Designing a Minibinder Against a Microviridae Peptidase: Sixteen Variants in Sequence

The target was a peptidase from an unclassified member of the Microviridae, and the sequence shown may be a single domain of it. The structures and the binding calls below were all computed; nothing was measured at the bench.

Target sequence: MYIPKWFTLEELIRTDSTSQENNIPSWDCIVRLMALCRYVLDPIREKYGKPIIVTSGYRSRFLNELVGGVSTSQHRSGLAADLRCDDPKALFDLISESDLPFDQLIYYQKRKFVHVSYSPTYRHSVIIRPD

The site combined a largely greasy helical surface (target Leu9, Leu12, Trp27, Ile30, Val31, Met34, Ala35) with the N-terminal stretch around Met1, Ile3 and Pro4 and a loop around Tyr118 and Pro120. Charged and polar groups, among them Asp28 and Arg32, lay among these residues. The binder was an 81-residue helical minibinder. Its helix 1 ran across the target's helices, and helix 4 sat near the N-terminal stretch.

Starting binder: QPLKLSKESLRILRQLVEIFDEAIEEFANNSSFESPSSLSSRVNALLASLSPDRKKIFYRVFRIMLDPDAFREALRAADEQ

The predicted pose of the binder on its target:
Amino acid sequence: MYIPKWFTLEELIRTDSTSQENNIPSWDCIVRLMALCRYVLDPIREKYGKPIIVTSGYRSRFLNELVGGVSTSQHRSGLAADLRCDDPKALFDLISESDLPFDQLIYYQKRKFVHVSYSPTYRHSVIIRPD
Amino acid sequence: QPLKLSKESLRILRQLVEIFDEAIEEFANNSSFESPSSLSSRVNALLASLSPDRKKIFYRVFRIMLDPDAFREALRAADEQ
């Protein structure tokens, strides 16, 4: 049985954009968040060796619309997390060059954060966005 | 501070751990996981078997399961019993 090492459920569902009762995951989303931690987030934190802040994890339909997310966002399904840290470019490079089973990896250059997801198909899709 | 769980809370913890551990493996092995009805049915059946007071225990135990430090403490305390 896997035990998460670095991330809690509370921080993966937390939001400052609306009250917490508007962002409660289903059990299926919780399973996917636990898988995201096991296969991607905990290994990333181990490799990076420094604090990583989850700025967005699970998004309910309501929260996703409120923040302008696309309707098919992986955050809606508990598959993705947005990460900030002291050196987001270094974090992005670390993940992109790894064998970790990430599905989608996006570096937002001006906004200075990394979006990463897990899915069983783990496509290793890597995108750099100038925004 | 060490967590002490009642026998009922430890029973619920074991049931949750089994349910979620199997679900994580099913998700990792199945690209069509978008309809995981087995998990929802098993969790809902467990919840339906609980009185309102025990539903509060369920959610407390669930949060322990997803907090690494609290979970290790609960397991250590259980082994000392």
């Amino acid at each position: 049985m896997y035990i998460p090492k670095w991330f809690t459920l509370e921080e993966l569902i937390r939001t400052d954009s609306t009250s917490q009762e508007n962002n409660i995951p289903s059990w299926d989303c919780i399973v996917r968040l636990m898988a995201l931690c096991r296969y991607v987030l905990d290994p990333i934190r181990e490799k990076y060796g420094k604090p990583i802040i989850v700025t967005s994890g699970y998004r309910s339909r309501f929260l996703n619309e409120l923040v302008g997310g696309v309707s098919t966002s992986q955050h809606r399904s508990g598959l993705a997390a947005d990460l900030r840290c002291d050196d987001p470019k270094a974090l992005f490079d670390l993940i992109s060059e790894s064998d970790l089973p990430f599905d989608q990896l996006i570096y937002y250059q001006k906004r200075k954060f990394v979006h990463v997801s897990y899915s069983p198909t783990y496509r290793h899709s890597v995108i750099i966005r100038p925004d | 501070q060490p967590l002490k769980l009642s026998k009922e809370s430890l029973r619920i913890l074991r049931q949750l751990v089994e349910i979620f551990d199997e679900a994580i493996e099913e998700f990792a092995n199945n690209s069509s996981f978008e309809s995981p009805s087995s998990l929802s049915s098993r969790v809902n059946a467990l919840l339906a078997s609980l009185s309102p007071d025990r539903k509060k225990i369920f959610y407390r135990v669930f949060r322990i399961m997803l907090d690494p430090d609290a979970f290790r403490e609960a397991l250590r305390a259980a082994d000392e019993q």

Each variant was built on the incumbent, the best design up to that point, and compared with it.

1. The first variant carried p.Phe33Lys and p.Phe71Tyr. In the starting design, loop residue Phe33 packed on target Arg32, and Phe71 in helix 4 packed on target Met1 and Ile3. Predicted binding strength for the p.Phe33Lys, p.Phe71Tyr variant seemed level with the incumbent's, so the incumbent stayed. Lys33 made no steady contact, and Tyr71 kept Ile3 but not Met1. Lysine and arginine are both positively charged, so little attraction would be expected at position 33; the loss there was apparently affordable.

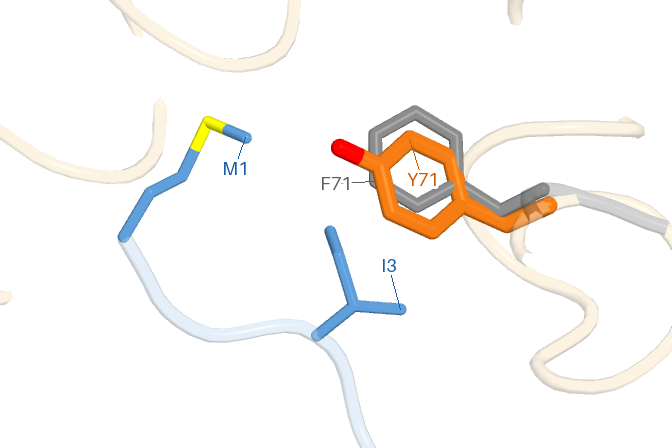
Close-up of p.Phe71Tyr near target Met1 and Ile3, with the old side chain in gray, the new one in orange and the target's residues in blue. Here and below, any dashes link polar atoms that lie close in one sampled model; only those that persist from model to model count as bonds in the text.

2. The next variant changed position 71 alone, with p.Phe71Val, again replacing the ring that lay against target Met1 and Ile3. The short version for p.Phe71Val: likely no change in binding, and the incumbent was kept. Val71 still packed on Ile3 but lost Met1. Valine is smaller than phenylalanine yet still hydrophobic, which may be why the swap was tolerated.

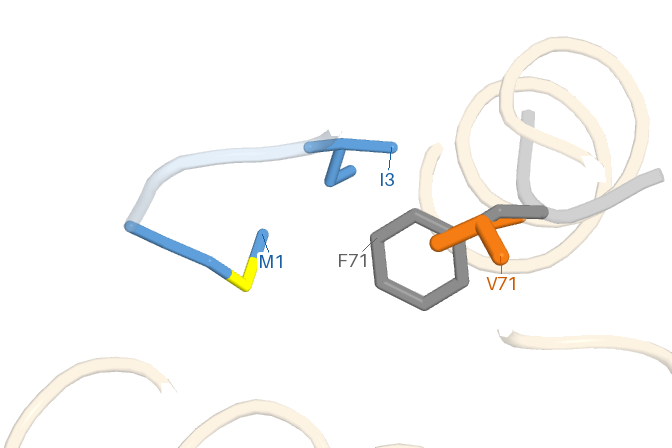
Close-up of p.Phe71Val near target Met1 and Ile3.

3. Three mutations came together here: p.Phe33Trp, p.Pro36Ala and p.Phe58Gln. Phe33 touched target Arg32, Pro36 had no steady contact, and Phe58 in helix 3 packed on target Trp27. The variant looked, by prediction, like neither a better nor a worse binder than the incumbent, which stayed in place. Trp33 reached Val31 as well as Arg32, while Ala36 and Gln58 made only marginal contacts with Asp28 and Trp27. Elsewhere, binder Phe62 left Trp27 for Ile24 and Pro25, and Phe20 lost Ile30 and Met34. Gains and losses may have offset one another, though the three mutations cannot be separated.

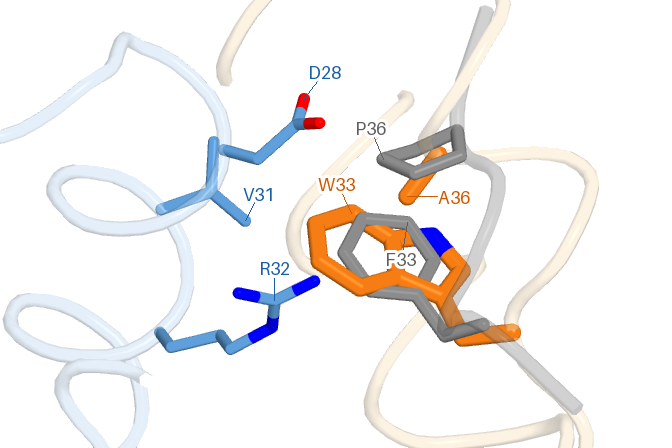
Close-up of p.Phe33Trp and p.Pro36Ala near target Asp28, Val31 and Arg32.

4. This variant paired p.Asp21Glu with p.Ser40Asn. Asp21 in helix 1 packed on target Met1, and Ser40 in helix 2 only grazed target Asp28. On this prediction, the pair would make binding stronger, and the variant became the new incumbent. Glu21 formed a salt bridge with target Arg38 and a side-chain hydrogen bond to the backbone of Tyr2; Asn40 lightly touched Trp27 and Asp28. Glutamate keeps aspartate's negative charge on a longer side chain, which plausibly helped it reach Arg38, but the pair was never split.

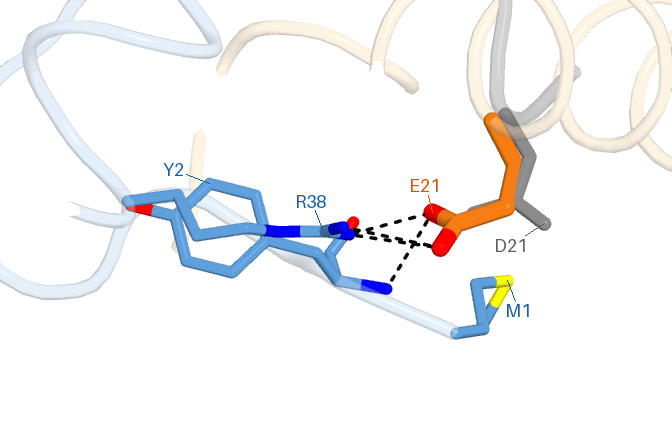
Close-up of p.Asp21Glu near target Met1, Tyr2 and Arg38.

5. Next came p.Asn40Ser, which restored the original serine, together with p.Phe71Gln. Asn40 had its light contacts with Trp27 and Asp28, and Phe71 packed on Met1 and Ile3. Modeling suggested that, with both mutations, the binder lost affinity for the target, so neither was carried forward. Ser40 kept only a faint touch on Trp27, and Gln71 kept Ile3 but not Met1. A polar glutamine is a poorer match for this greasy patch than phenylalanine, although the serine may have contributed too.

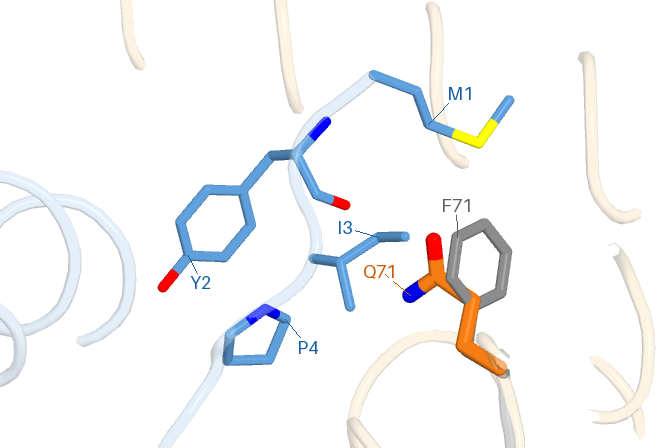
Close-up of p.Phe71Gln near target Met1, Tyr2, Ile3 and Pro4.

6. The single mutation p.Pro68Trp fell at a helix 4 position where proline packed on target Pro4, Lys5 and Thr8. The predicted change in binding for p.Pro68Trp was an increase, and a large one; the variant became the incumbent. Trp68 packed on Ile3, Pro4, Phe7, Thr8, Leu9, Leu12, Met34 and Cys37. The likely reason is size: a large aromatic side chain can cover far more of a mostly hydrophobic surface than proline can. This came despite the loss of Glu21's hydrogen bond to the Tyr2 backbone.

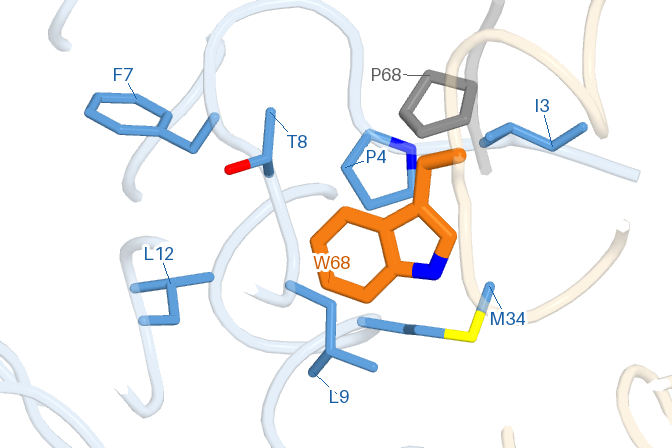
Close-up of p.Pro68Trp, the old binder laid onto the new pose, near target Ile3, Pro4, Phe7, Thr8, Leu9, Leu12 and Met34.

7. The same position was then changed by p.Trp68Asn, putting a small polar residue where tryptophan made its broad set of contacts. Binding strength for the p.Trp68Asn variant seemed, by prediction, lower than the incumbent's, and Trp68 was retained. Asn68 made no steady contact, and neighboring Phe71 lost both Met1 and Ile3. Asparagine probably offered too little hydrophobic surface to hold this region. A new hydrogen bond between Asn40 and target Asp28 did not make up for it.

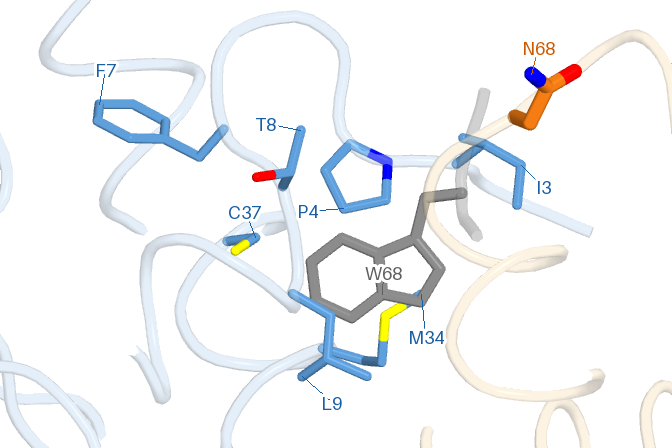
Close-up of p.Trp68Asn near target Ile3, Pro4, Phe7, Thr8, Leu9, Met34 and Cys37.

8. In helix 3, p.Phe62Lys replaced a phenylalanine that packed on target Trp27. The short version for p.Phe62Lys: likely no change in binding, and the incumbent stood. Lys62 still packed on Trp27. Lysine's long hydrocarbon portion can lie against an aromatic ring, which may explain why losing the phenyl group cost so little.

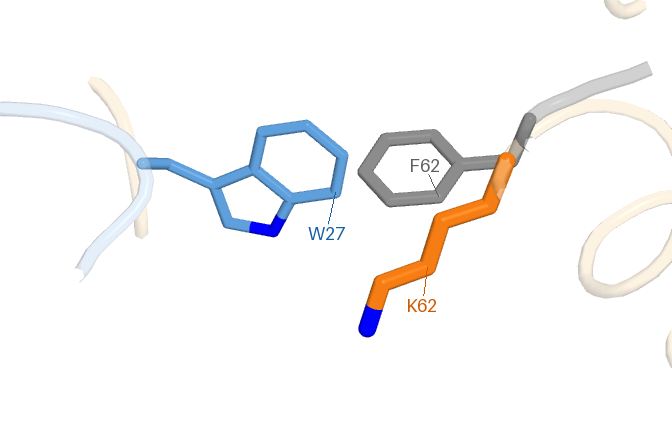
Close-up of p.Phe62Lys near target Trp27.

9. Two mutations were joined: p.Glu21Phe and p.Ser37Arg. Glu21 packed on target Met1 and held the salt bridge with Arg38, while loop residue Ser37 hydrogen-bonded to target Asp28. The variant looked, by prediction, like a worse binder than the incumbent and was not adopted. Phe21 kept Met1 but could not form a salt bridge, and Arg37 made no steady contact. The lost polar contacts fit the result, but the share of each mutation is unknown.

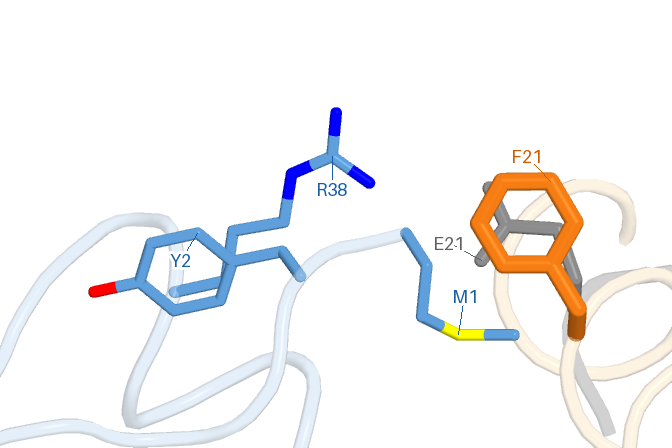
Close-up of p.Glu21Phe near target Met1, Tyr2 and Arg38.

10. This variant combined p.Leu16Ile, p.Val43Met and p.Ser51Thr. Only Val43, in helix 2, had a steady contact, packing on target Trp27. On this prediction, the trio would make binding stronger, and the variant became the incumbent. Met43 still packed on Trp27, and Ile16 and Thr51 touched nothing steadily. Elsewhere, Phe20 and Leu66 packed on Ile30, and Arg72 gained a side-chain hydrogen bond to the backbone of Ile3. Those shifts may have helped, but the contacts do not show which mutation mattered.

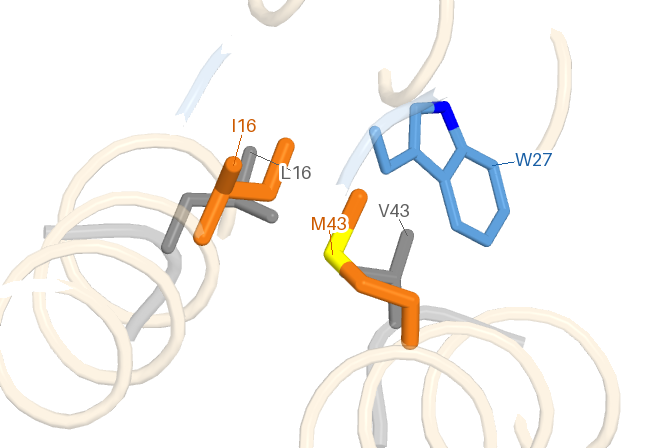
Close-up of p.Val43Met and p.Leu16Ile near target Trp27.

11. Here p.Leu39Phe was paired with p.Trp68Asn. Leu39 in helix 2 packed on target Trp27 and Asp28, and Trp68 had its full set of contacts. Modeling suggested that, with both mutations, the binder lost affinity for the target; the incumbent remained. Phe39 kept its contacts and added Val31, whereas Asn68 had none. The loss of tryptophan's hydrophobic cover is the likelier cause, as the seventh variant also suggested, but p.Leu39Phe was not tested alone.

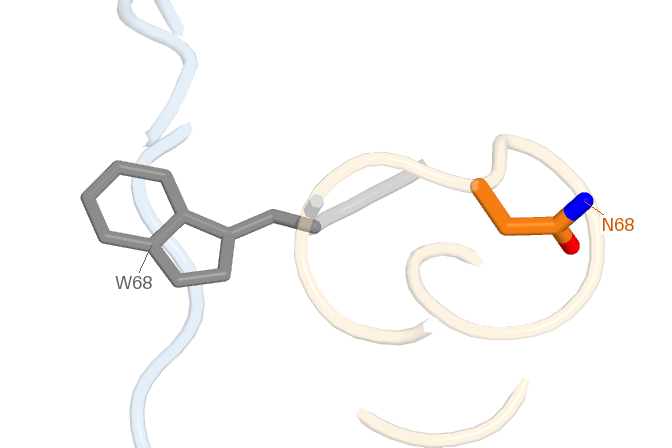
Close-up of p.Trp68Asn, the old binder laid onto the new pose, with no target residue close enough to be drawn.

12. Three mutations followed: p.Phe27Tyr, p.Leu66Tyr and p.Trp68Asn. Phe27 in helix 1 packed on target Arg32, Ala35, Leu79, Tyr118 and Pro120; Leu66 in helix 3 packed on Leu9 and Ile30; Trp68 was as before. The predicted change in binding for the trio was a decrease, and a large one, so the incumbent was kept. The binder shifted in its pose. Tyr27 lost only Leu79, Tyr66 moved to Ile3, Pro4 and Met34, and Asn68 touched nothing. Losing Trp68 again fits the drop, though the contribution of p.Leu66Tyr remains open.

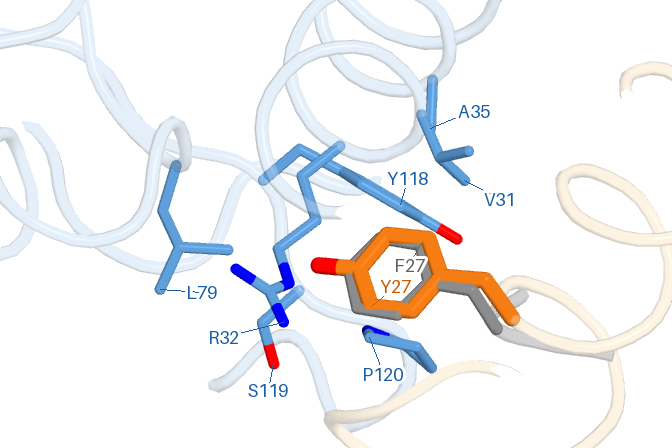
Close-up of p.Phe27Tyr near target Val31, Arg32, Ala35, Leu79, Tyr118, Ser119 and Pro120.

13. Position 27 was then changed alone, with p.Phe27Gln, removing the ring that packed on Arg32, Ala35, Leu79, Tyr118 and Pro120. Binding strength for the p.Phe27Gln variant seemed, by prediction, far lower than the incumbent's, and Phe27 stayed. Gln27 gave up all five contacts for a hydrogen bond to target Asp28. One polar contact probably could not replace an aromatic ring's broad hydrophobic packing.

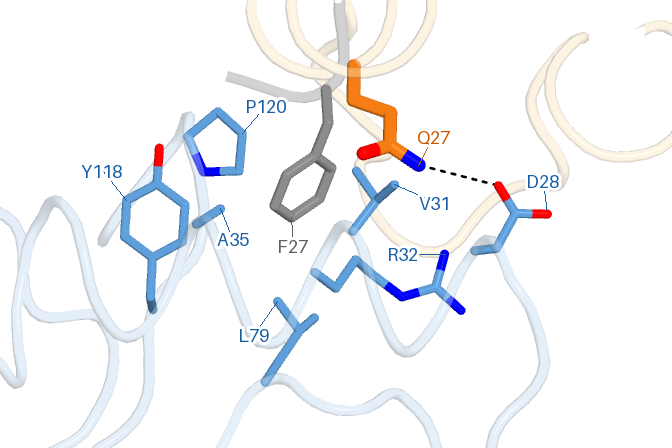
Close-up of p.Phe27Gln near target Asp28, Val31, Arg32, Ala35, Leu79, Tyr118 and Pro120.

14. Next, p.Trp68Asn was made alone in the current incumbent, where Trp68 still packed on eight target residues from Ile3 to Cys37. The short version for p.Trp68Asn: likely much worse binding, and it was not kept. Asn68 made no steady contact, Leu66 lost Leu9 and Ile30, and Arg72 lost its hydrogen bond to the Ile3 backbone. As before, a small polar side chain seems unable to fill tryptophan's role.

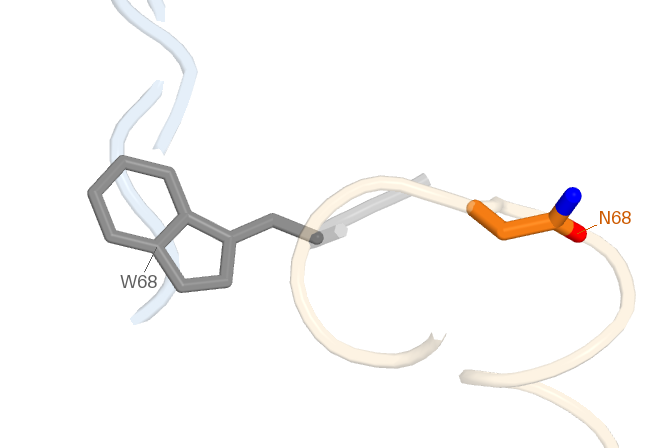
Close-up of p.Trp68Asn, the old binder laid onto the new pose, with no target residue close enough to be drawn.

15. This variant joined p.Ala23Met to p.Ser32Glu. Ala23 in helix 1 packed on target Val31, and loop residue Ser32 had no steady contact. The variant looked, by prediction, like a much worse binder than the incumbent, which was retained. Met23 still packed on Val31, and Glu32 touched nothing steadily. The contacts do not readily explain so large a drop. Methionine's extra bulk at a close-packed position is one possibility, but p.Ser32Glu cannot be excluded.

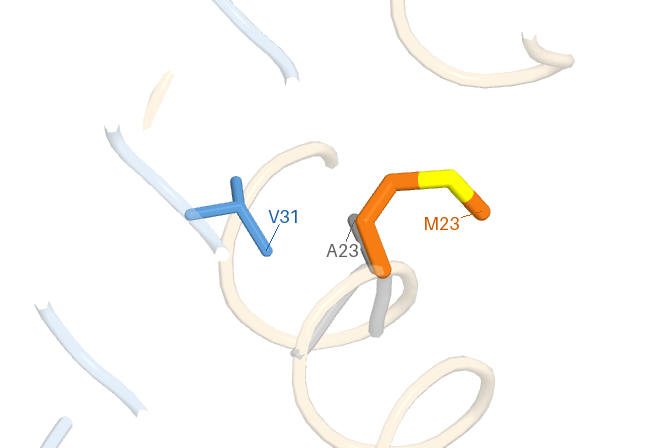
Close-up of p.Ala23Met near target Val31.

16. The last variant carried p.Pro2His and p.Phe27Tyr. Pro2 had no steady contact, and Phe27 had its five. On this prediction, the pair would make binding no different, and the incumbent stayed. His2 touched nothing steadily, while Tyr27 kept Arg32, Ala35, Tyr118 and Pro120 and lost only Leu79. Tyrosine retains the aromatic ring, which is probably what this position needs.

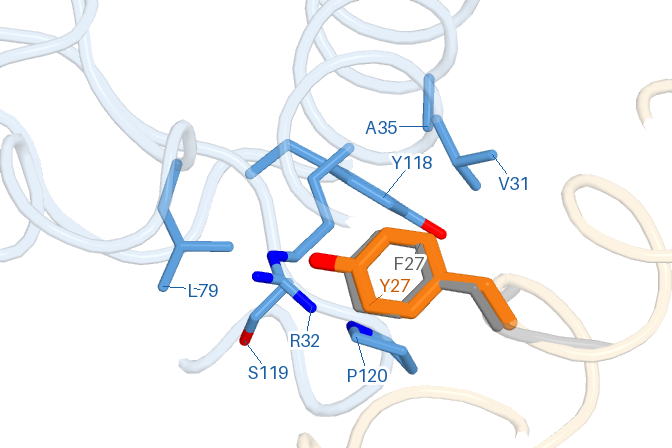
Close-up of p.Phe27Tyr near target Val31, Arg32, Ala35, Leu79, Tyr118, Ser119 and Pro120.

The overall best was therefore the tenth variant, which carried p.Leu16Ile, p.Asp21Glu, p.Ser40Asn, p.Val43Met, p.Ser51Thr and p.Pro68Trp relative to the start. It was predicted to bind far better than the starting design.

Final binder: QPLKLSKESLRILRQIVEIFEEAIEEFANNSSFESPSSLNSRMNALLASLTPDRKKIFYRVFRIMLDWDAFREALRAADEQ

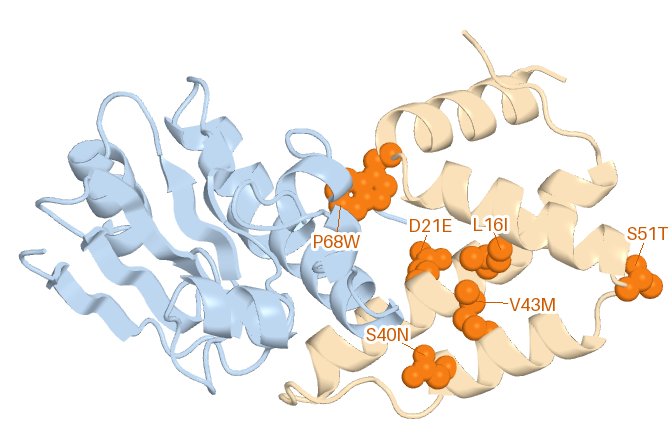
The whole final complex, with the target in pale blue, the binder in pale orange and the side chains that differ from the start as orange spheres.

What did this target want from a binder? The predictions favored broad hydrophobic cover, anchored at two positions. Position 68 called for a large aromatic: tryptophan was far better than proline, and asparagine went with weaker predicted binding every time it appeared. Position 27 called for an aromatic ring facing Arg32, Ala35 and the Tyr118 to Pro120 loop. Phenylalanine served well, tyrosine held level in the last variant, and glutamine was strongly disfavored.

Other positions taught with less certainty. At 71, tyrosine and valine were tolerated in the starting design, while glutamine accompanied a loss, so a hydrophobic or aromatic residue looked safer there. At 21, glutamate near Arg38 came with a gain and phenylalanine with a loss, but each had a partner mutation. Alanine at 23 was best left alone, since methionine arrived with a large drop that was never isolated. Methionine at 43 belonged to a helpful trio and cannot claim the credit.

Some positions were forgiving. Lysine did as well as phenylalanine at 62, and position 33 accepted lysine or tryptophan in combined variants. The main thing to avoid, on these predictions, was putting a small or polar side chain where a large ring covered the target's greasy surface.